Mutating a minibinder against an anti-anti-sigma factor

The starting design is an 88-residue minibinder that rests its third and fourth helices, and the loop between them, on a mostly helical face of the anti-anti-sigma regulatory factor from Paracoccus tibetensis. All structures and outcomes here are computed predictions, untested by experiment.

Target sequence: MPSLSLPEALDRTTVSAFASTLLASRGEALLLDASPLRRLSALGLEMLVSASKQWTDDGKEFRIDGWRDDVAGVLEQLGGNASMLNAERMS

Starting binder: MSEEEAYKEMLKLAKEFEEKGDKKILEKFLKLVEFLYRKGKVSELAYEVIKLLAEGGLFHPFDVPKKEIIIFFMKSVAKNVEKALEEE

Predicted complex (target, then binder):
């Protein structure tokens, strides 16, 4: 499973470039390392949700692991927990 | 309007948006989210994402319909509100 690291911030200045990187990996299961991420904007969150749904539609696993505690806490305020961004592999 | 009434209206608007996809429904939903944000029942990130979607924010580079993304966030924020009201 290929893996990529998230940038330190997902915001207006970084989100387009990172989304292009994700597009290049489309068609394969993907693991993202969230440990470098310190700041998650609404733009970044929308992009990550969009990616998760795209991998779901493709039938491929999409996982994000390693969230910092502060970022994970913010995500838990959006309907449960950070696992909401993960997509399961379809057989 | 009470917080519980706002929550029930949010659920209604999310269902209507799923059926109609009308941006005016999302604009009404944003007003309720803003009200609840001022009451401490919606997180800042949840408020900012709904505002971004209502204002025609970032177009995703993926082949996922924008309507599906909007529905996802409307439901997620409504669940956040439900939990906040239960904690009282």
């Amino acid at each position: 499973m290929p893996s990529l690291s998230l940038p330190e911030a997902l915001d207006r200045t970084t989100v387009s470039a990172f989304a292009s990187t994700l597009l290049a990996s489309r068609g394969e299961a993907l693991l993202l390392d969230a440990s470098p991420l310190r700041r998650l904007s609404a733009l970044g969150l929308e992009m990550l949700v969009s990616a998760s749904k795209q991998w779901t539609d493709d039938g491929k696993e999409f996982r994000i692991d390693g969230w910092r505690d502060d970022v994970a806490g913010v995500l838990e305020q959006l309907g449960g927990n950070a696992s909401m961004l993960n997509a399961e592999r379809m057989s | 309007m009470s917080e519980e009434e706002a929550y029930k209206e949010m659920l209604k608007l999310a269902k209507e948006f799923e059926e109609k996809g009308d941006k005016k429904i999302l604009e009404k939903f944003l007003k309720l989210v803003e009200f609840l944000y001022r009451k401490g029942k919606v997180s800042e990130l949840a408020y900012e994402v709904i505002k971004l979607l209502a204002e025609g924010g970032l177009f995703h580079p993926f082949d996922v319909p924008k309507k599906e993304i909007i529905i996802f966030f409307m439901k997620s924020v409504a669940k956040n509100v439900e939990k906040a009201l239960e904690e009282e």

Residues belong to the binder unless marked as the target's. Helix 3 lays L45, V49 and L52 around target A42. The loop sets F62 among target L22, L23, S50, A51 and Q54, while helix 4 presses F72 and F73 against target V49. Each variant is compared with the baseline, the best design so far.

1. Problem: D63 forms a salt bridge with target R26 and a backbone hydrogen bond with target Q54, while V64 touches target K53 and Q54. Does D63→E/V64→W hold the target more firmly? Solution: No, less firmly, by prediction. E63 keeps both interactions. W64 meets target K53 and D57, but H60 and P61 lose some packing, suggesting that the loop shifts. Neither mutation can be blamed alone.

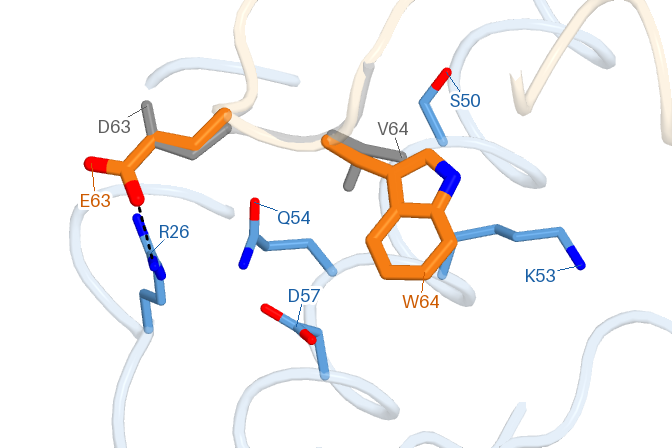
D63→E/V64→W near target R26, K53, Q54 and D57, with old side chains gray, new ones orange and target residues blue. Here and below, any dashes link polar atoms that lie close in one sampled model; some don't hold up in repeat predictions, and the text doesn't count them.

2. Problem: A46 grazes target L78, and F73 lies against target L45, E46 and V49. Would A46→I/F73→Y bind any differently? Solution: Yes, it is predicted to bind far more weakly. I46 reaches target Q77 and L78, but Y73 loses target L45. The added hydroxyl may suit that partly nonpolar patch poorly, or isoleucine may crowd its surroundings.

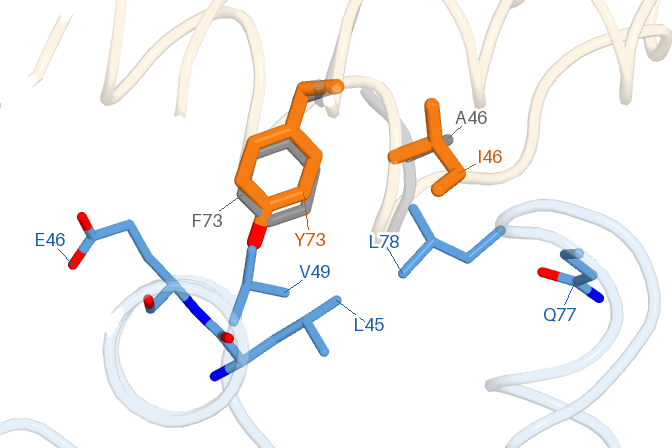
A46→I/F73→Y with target L45, E46, V49, Q77 and L78.

3. Problem: V64 rests on target K53 and Q54. True or false: V64→Q would impair recognition. Solution: True, predicted recognition suffers. Q64 touches the same residues, yet H60 and P61 lose packing. Since the tryptophan variant also fell behind, a compact side chain may fit this loop position best.

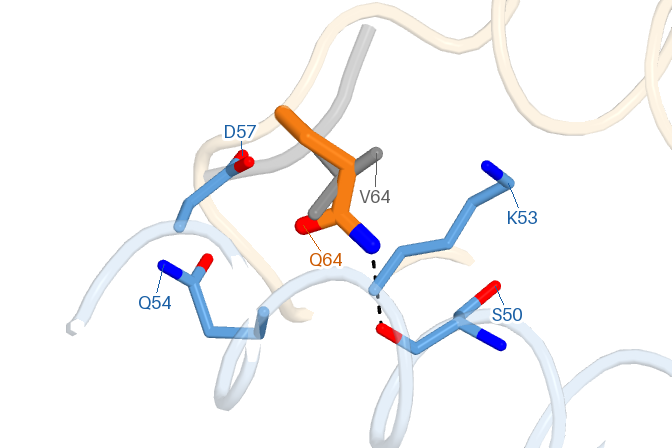
V64→Q with target S50, K53, Q54 and D57.

4. Problem: F59, in the loop, has no consistent contact with the target. Is binding with F59→S tighter, looser or the same? Solution: About the same, as modelled. Serine finds no partner either, so little is expected to change. Some packing appears elsewhere and D63 loses its salt bridge. The starting design remains the baseline.

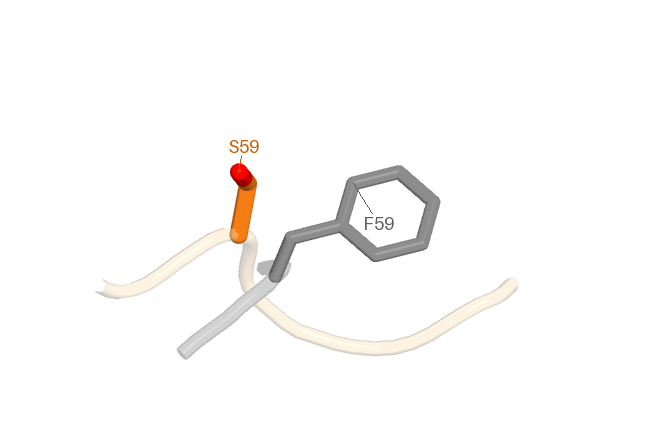
F59→S, with no target residue near enough to draw.

5. Problem: A46 lightly brushes target L78, and P61 sits against target A19 and L23. How would affinity compare with A46→G/P61→A? Solution: Predicted affinity is higher, and this becomes the baseline. Both new residues only skim the target, but F59 now settles on target V15 and A19 and makes a backbone hydrogen bond to target E46. Removing the rigid proline may let the loop reseat, though neither mutation is tested alone. F59 also gains packing in the losing variants above, so that packing cannot be the whole explanation.

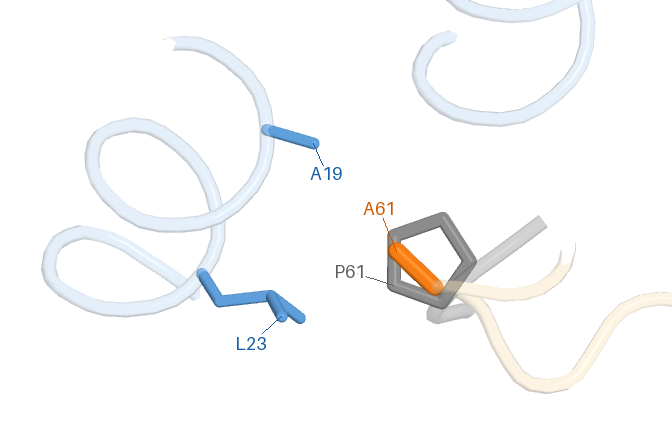
P61→A with target A19 and L23.

6. Problem: K79, on helix 4, leans on target G79. Would K79→R be an upgrade? Solution: No, the prediction is more of a wash. Arginine keeps the contact and adds a hydrogen bond to that glycine's backbone, which may do little more than replace a bond to water.

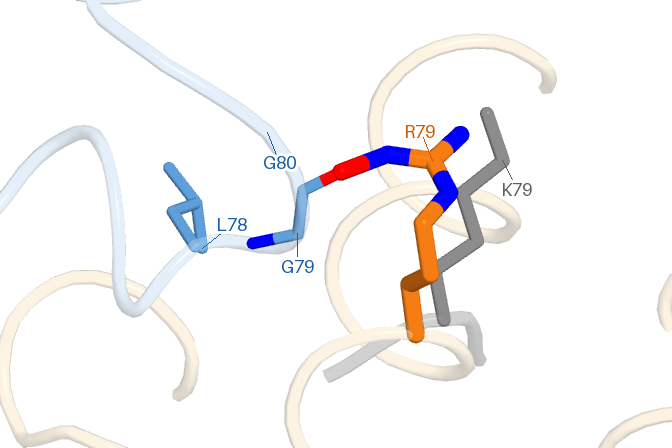
K79→R with target L78, G79 and G80.

7. Problem: F59 now covers target V15, S16, A19 and M47 and has a backbone bond to target E46. Does F59→S give a firmer hold in this setting? Solution: No, the computed hold is about as firm. Serine loses the ring's packing but retains the hydrogen bond, suggesting that the backbone's position matters more here than the side chain.

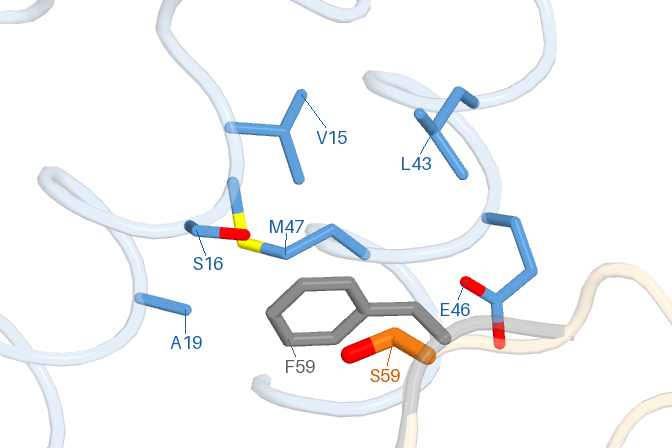
F59→S with target V15, S16, A19, E46 and M47.

8. Problem: On helix 3, V49 meets target A42, and L53 just reaches target E46. Would V49→F/L53→N change binding? Solution: Yes, predicted binding is far weaker. F49 meets target E46 instead of target A42, which L52 also loses, while N53 stays marginal. The large ring may lift the helix off this small alanine, though replacing leucine with polar asparagine could also unsettle the helix.

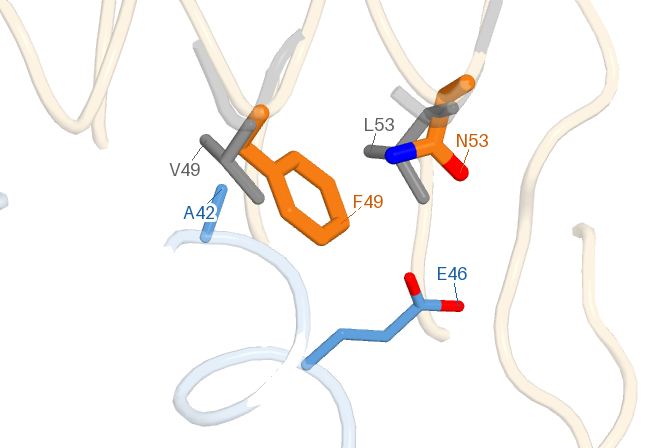
V49→F/L53→N with target A42 and E46.

9. Problem: In the baseline, S76 on helix 4 makes only faint contact with target L78, G79 and M84. Is it true that S76→V would impair recognition? Solution: Not true. Predicted recognition improves, and V76 joins the baseline. Valine fits against target L78 and G79, probably supplying a compact nonpolar surface that suits the leucine better than a hydroxyl does.

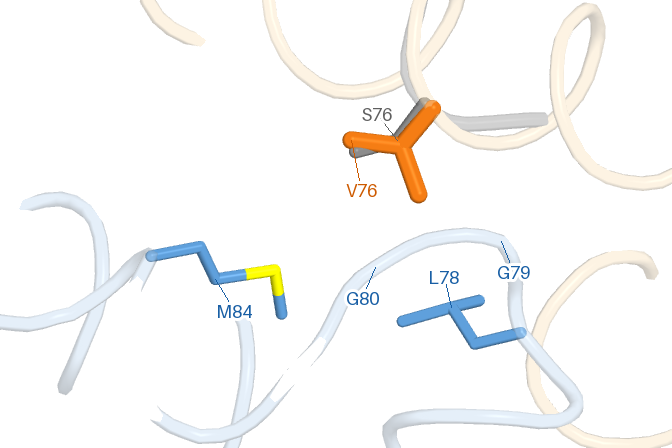
S76→V with target L78, G79, G80 and M84.

10. Problem: K83, late in helix 4, hardly reaches target E76. What is the verdict on K83→R? Solution: Much the same predicted binding, so lysine stays. Arginine bonds to the backbone of target E76 and touches target G79, but restraining a long, flexible side chain may offset the gain.

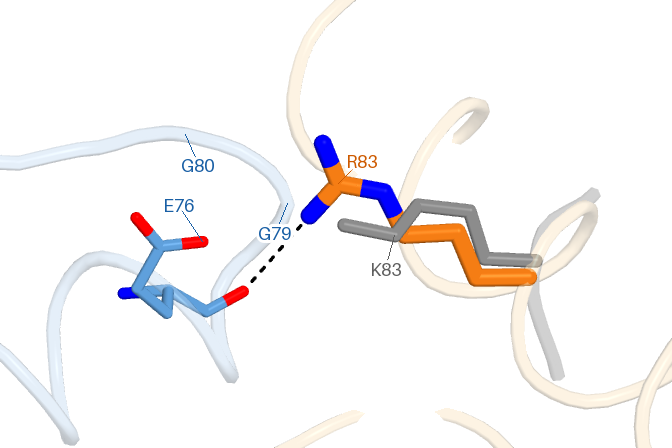
K83→R with target E76, G79 and G80.

11. Problem: N80, on helix 4, hydrogen-bonds to the backbone of target Q77 and touches target L78. Imagine a variant differing only by N80→G: how does its affinity compare? Solution: Computed affinity is higher, and the mutation is carried forward. Glycine merely brushes target L78 and G79. K83 gains a salt bridge with target E76, while D63 loses its own with target R26. Removing the side chain may let the helix sit more comfortably against the target.

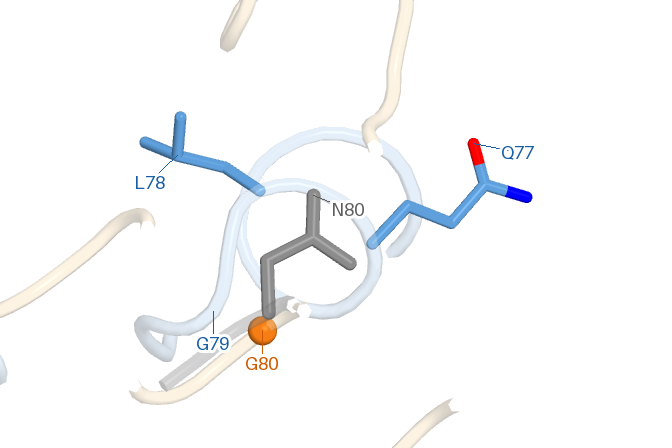
N80→G with target Q77, L78 and G79.

12. Problem: V77, on helix 4, only grazes target L78. Would swapping in V77→S be an upgrade? Solution: No, it is predicted to be a wash. Serine is just as peripheral, which probably explains the tolerance. The salt bridge from D63 to target R26 returns without evident benefit.

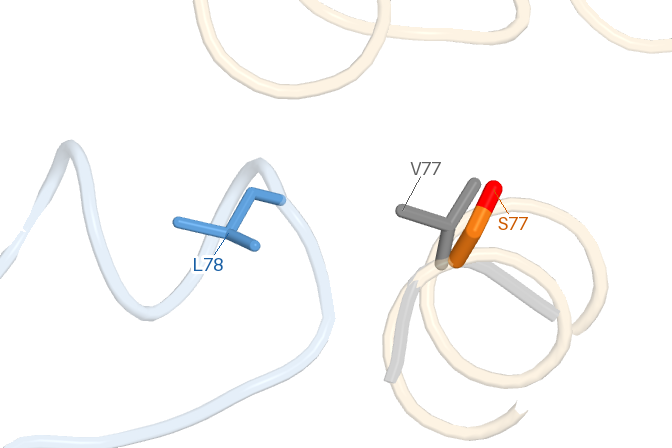
V77→S with target L78.

13. Problem: K83 now holds target E76 through a salt bridge and a hydrogen bond to its backbone. Does K83→I leave the target more firmly bound? Solution: No, about as firmly in the prediction. Isoleucine makes no lasting contact, which suggests that lysine's polar interactions contribute little overall.

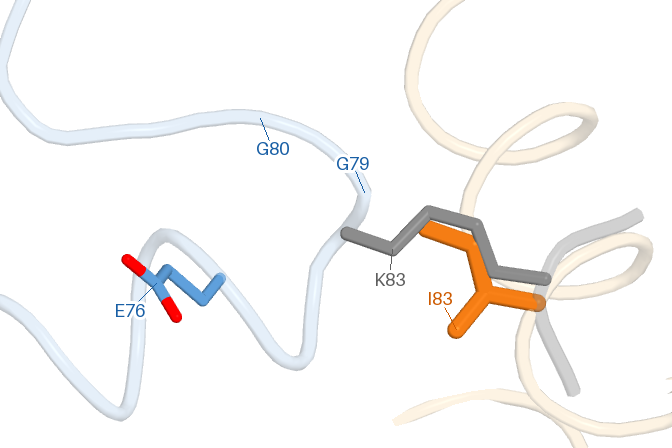
K83→I with target E76, G79 and G80.

14. Problem: A61 skims target A19 and L23, while F73 covers target L45, E46 and V49. Would A61→M/F73→N bind differently? Solution: Essentially no differently, as computed, so neither is kept. M61 lies along target A19, S20 and L23, and N73 trades the ring's packing for a hydrogen bond to target E46. A gain at one site may hide a loss at the other, or both may be neutral.

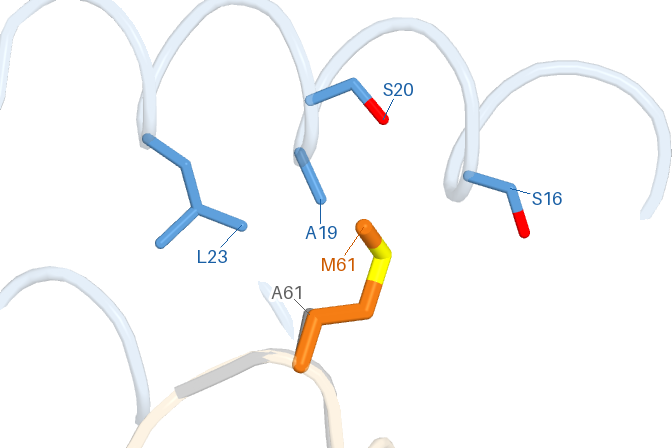
A61→M with target S16, A19, S20 and L23.

15. Problem: K83 still engages both the charge and the backbone of target E76. True or false: K83→Q would impair recognition. Solution: False, predicted recognition holds steady. Glutamine keeps the hydrogen bond without the salt bridge, again implying that this bridge does not explain the gain from N80→G.

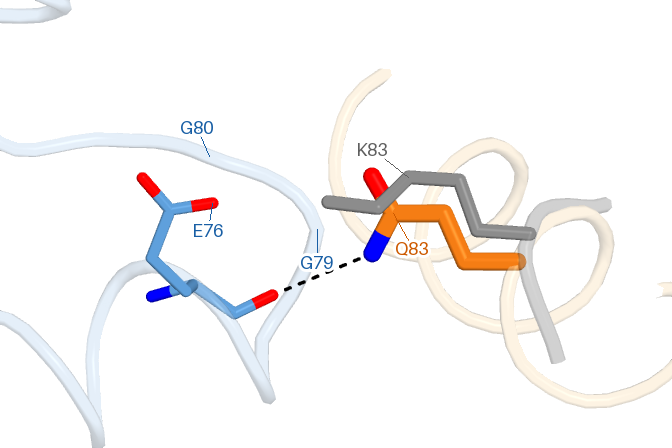
K83→Q with target E76, G79 and G80.

16. Problem: D63 has a backbone hydrogen bond to target Q54, and V76 sits on target L78 and G79. Is D63→I/V76→Y tighter, looser or the same? Solution: Looser, by prediction. I63 keeps the bond, while Y76 leaves target L78 to lie over target G79, G80 and M84. F59 loses its backbone bond, and F62 loses target A19. Tyrosine may be too large for valine's niche, or isoleucine may disturb the loop.

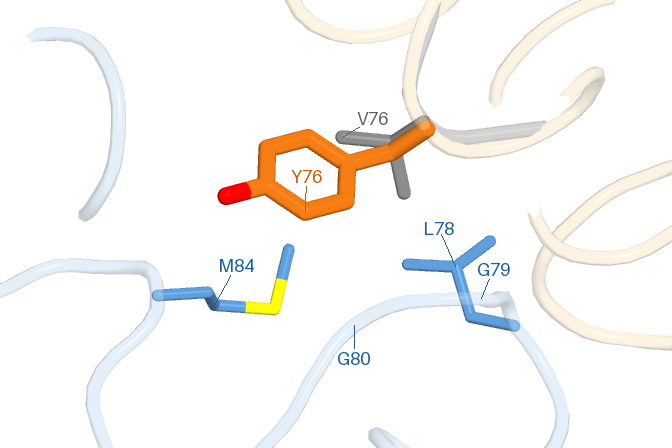
V76→Y with target L78, G79, G80 and M84.

The best design is variant 11, carrying A46→G/P61→A/S76→V/N80→G. It is predicted to bind far better than the start, with a confidently modelled interface.

Final binder: MSEEEAYKEMLKLAKEFEEKGDKKILEKFLKLVEFLYRKGKVSELGYEVIKLLAEGGLFHAFDVPKKEIIIFFMKVVAKGVEKALEEE

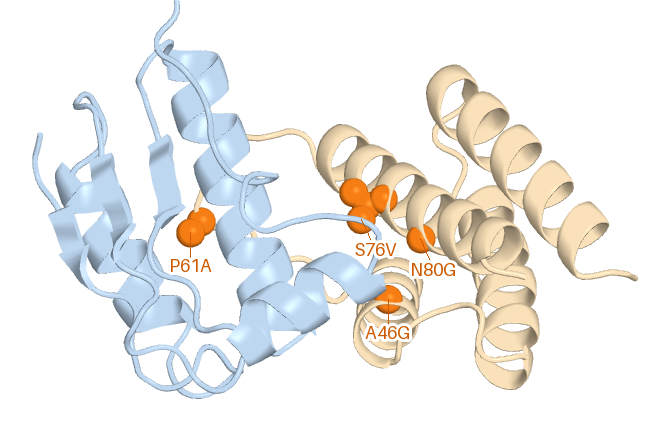
The final complex, with the target pale blue, the binder pale orange and side chains that differ from the start as orange spheres.

What does this target want from a binder? The predictions favor close, mostly nonpolar packing. L45, V49 and L52 surround target A42, F62 lies against target L22, L23 and M47, and I69, F72 and F73 line the helix bearing target E46, V49 and K53. Most of these are never mutated, so their importance is inferred from contacts.

The clearest predicted preferences lie opposite target L78 and G79: a compact hydrophobic residue at binder position 76 and glycine at 80. Valine is favored at 64, as is the pairing of G46 with A61. The predictions discourage glutamine at 64 and, less certainly because the mutations come in pairs, bulky replacements at 46, 49, 64 and 76, asparagine at 53 and tyrosine at 73. Positions 59, 77, 79 and 83 tolerate the substitutions tried, and extra polar contacts from 79 or 83 bring no clear predicted gain.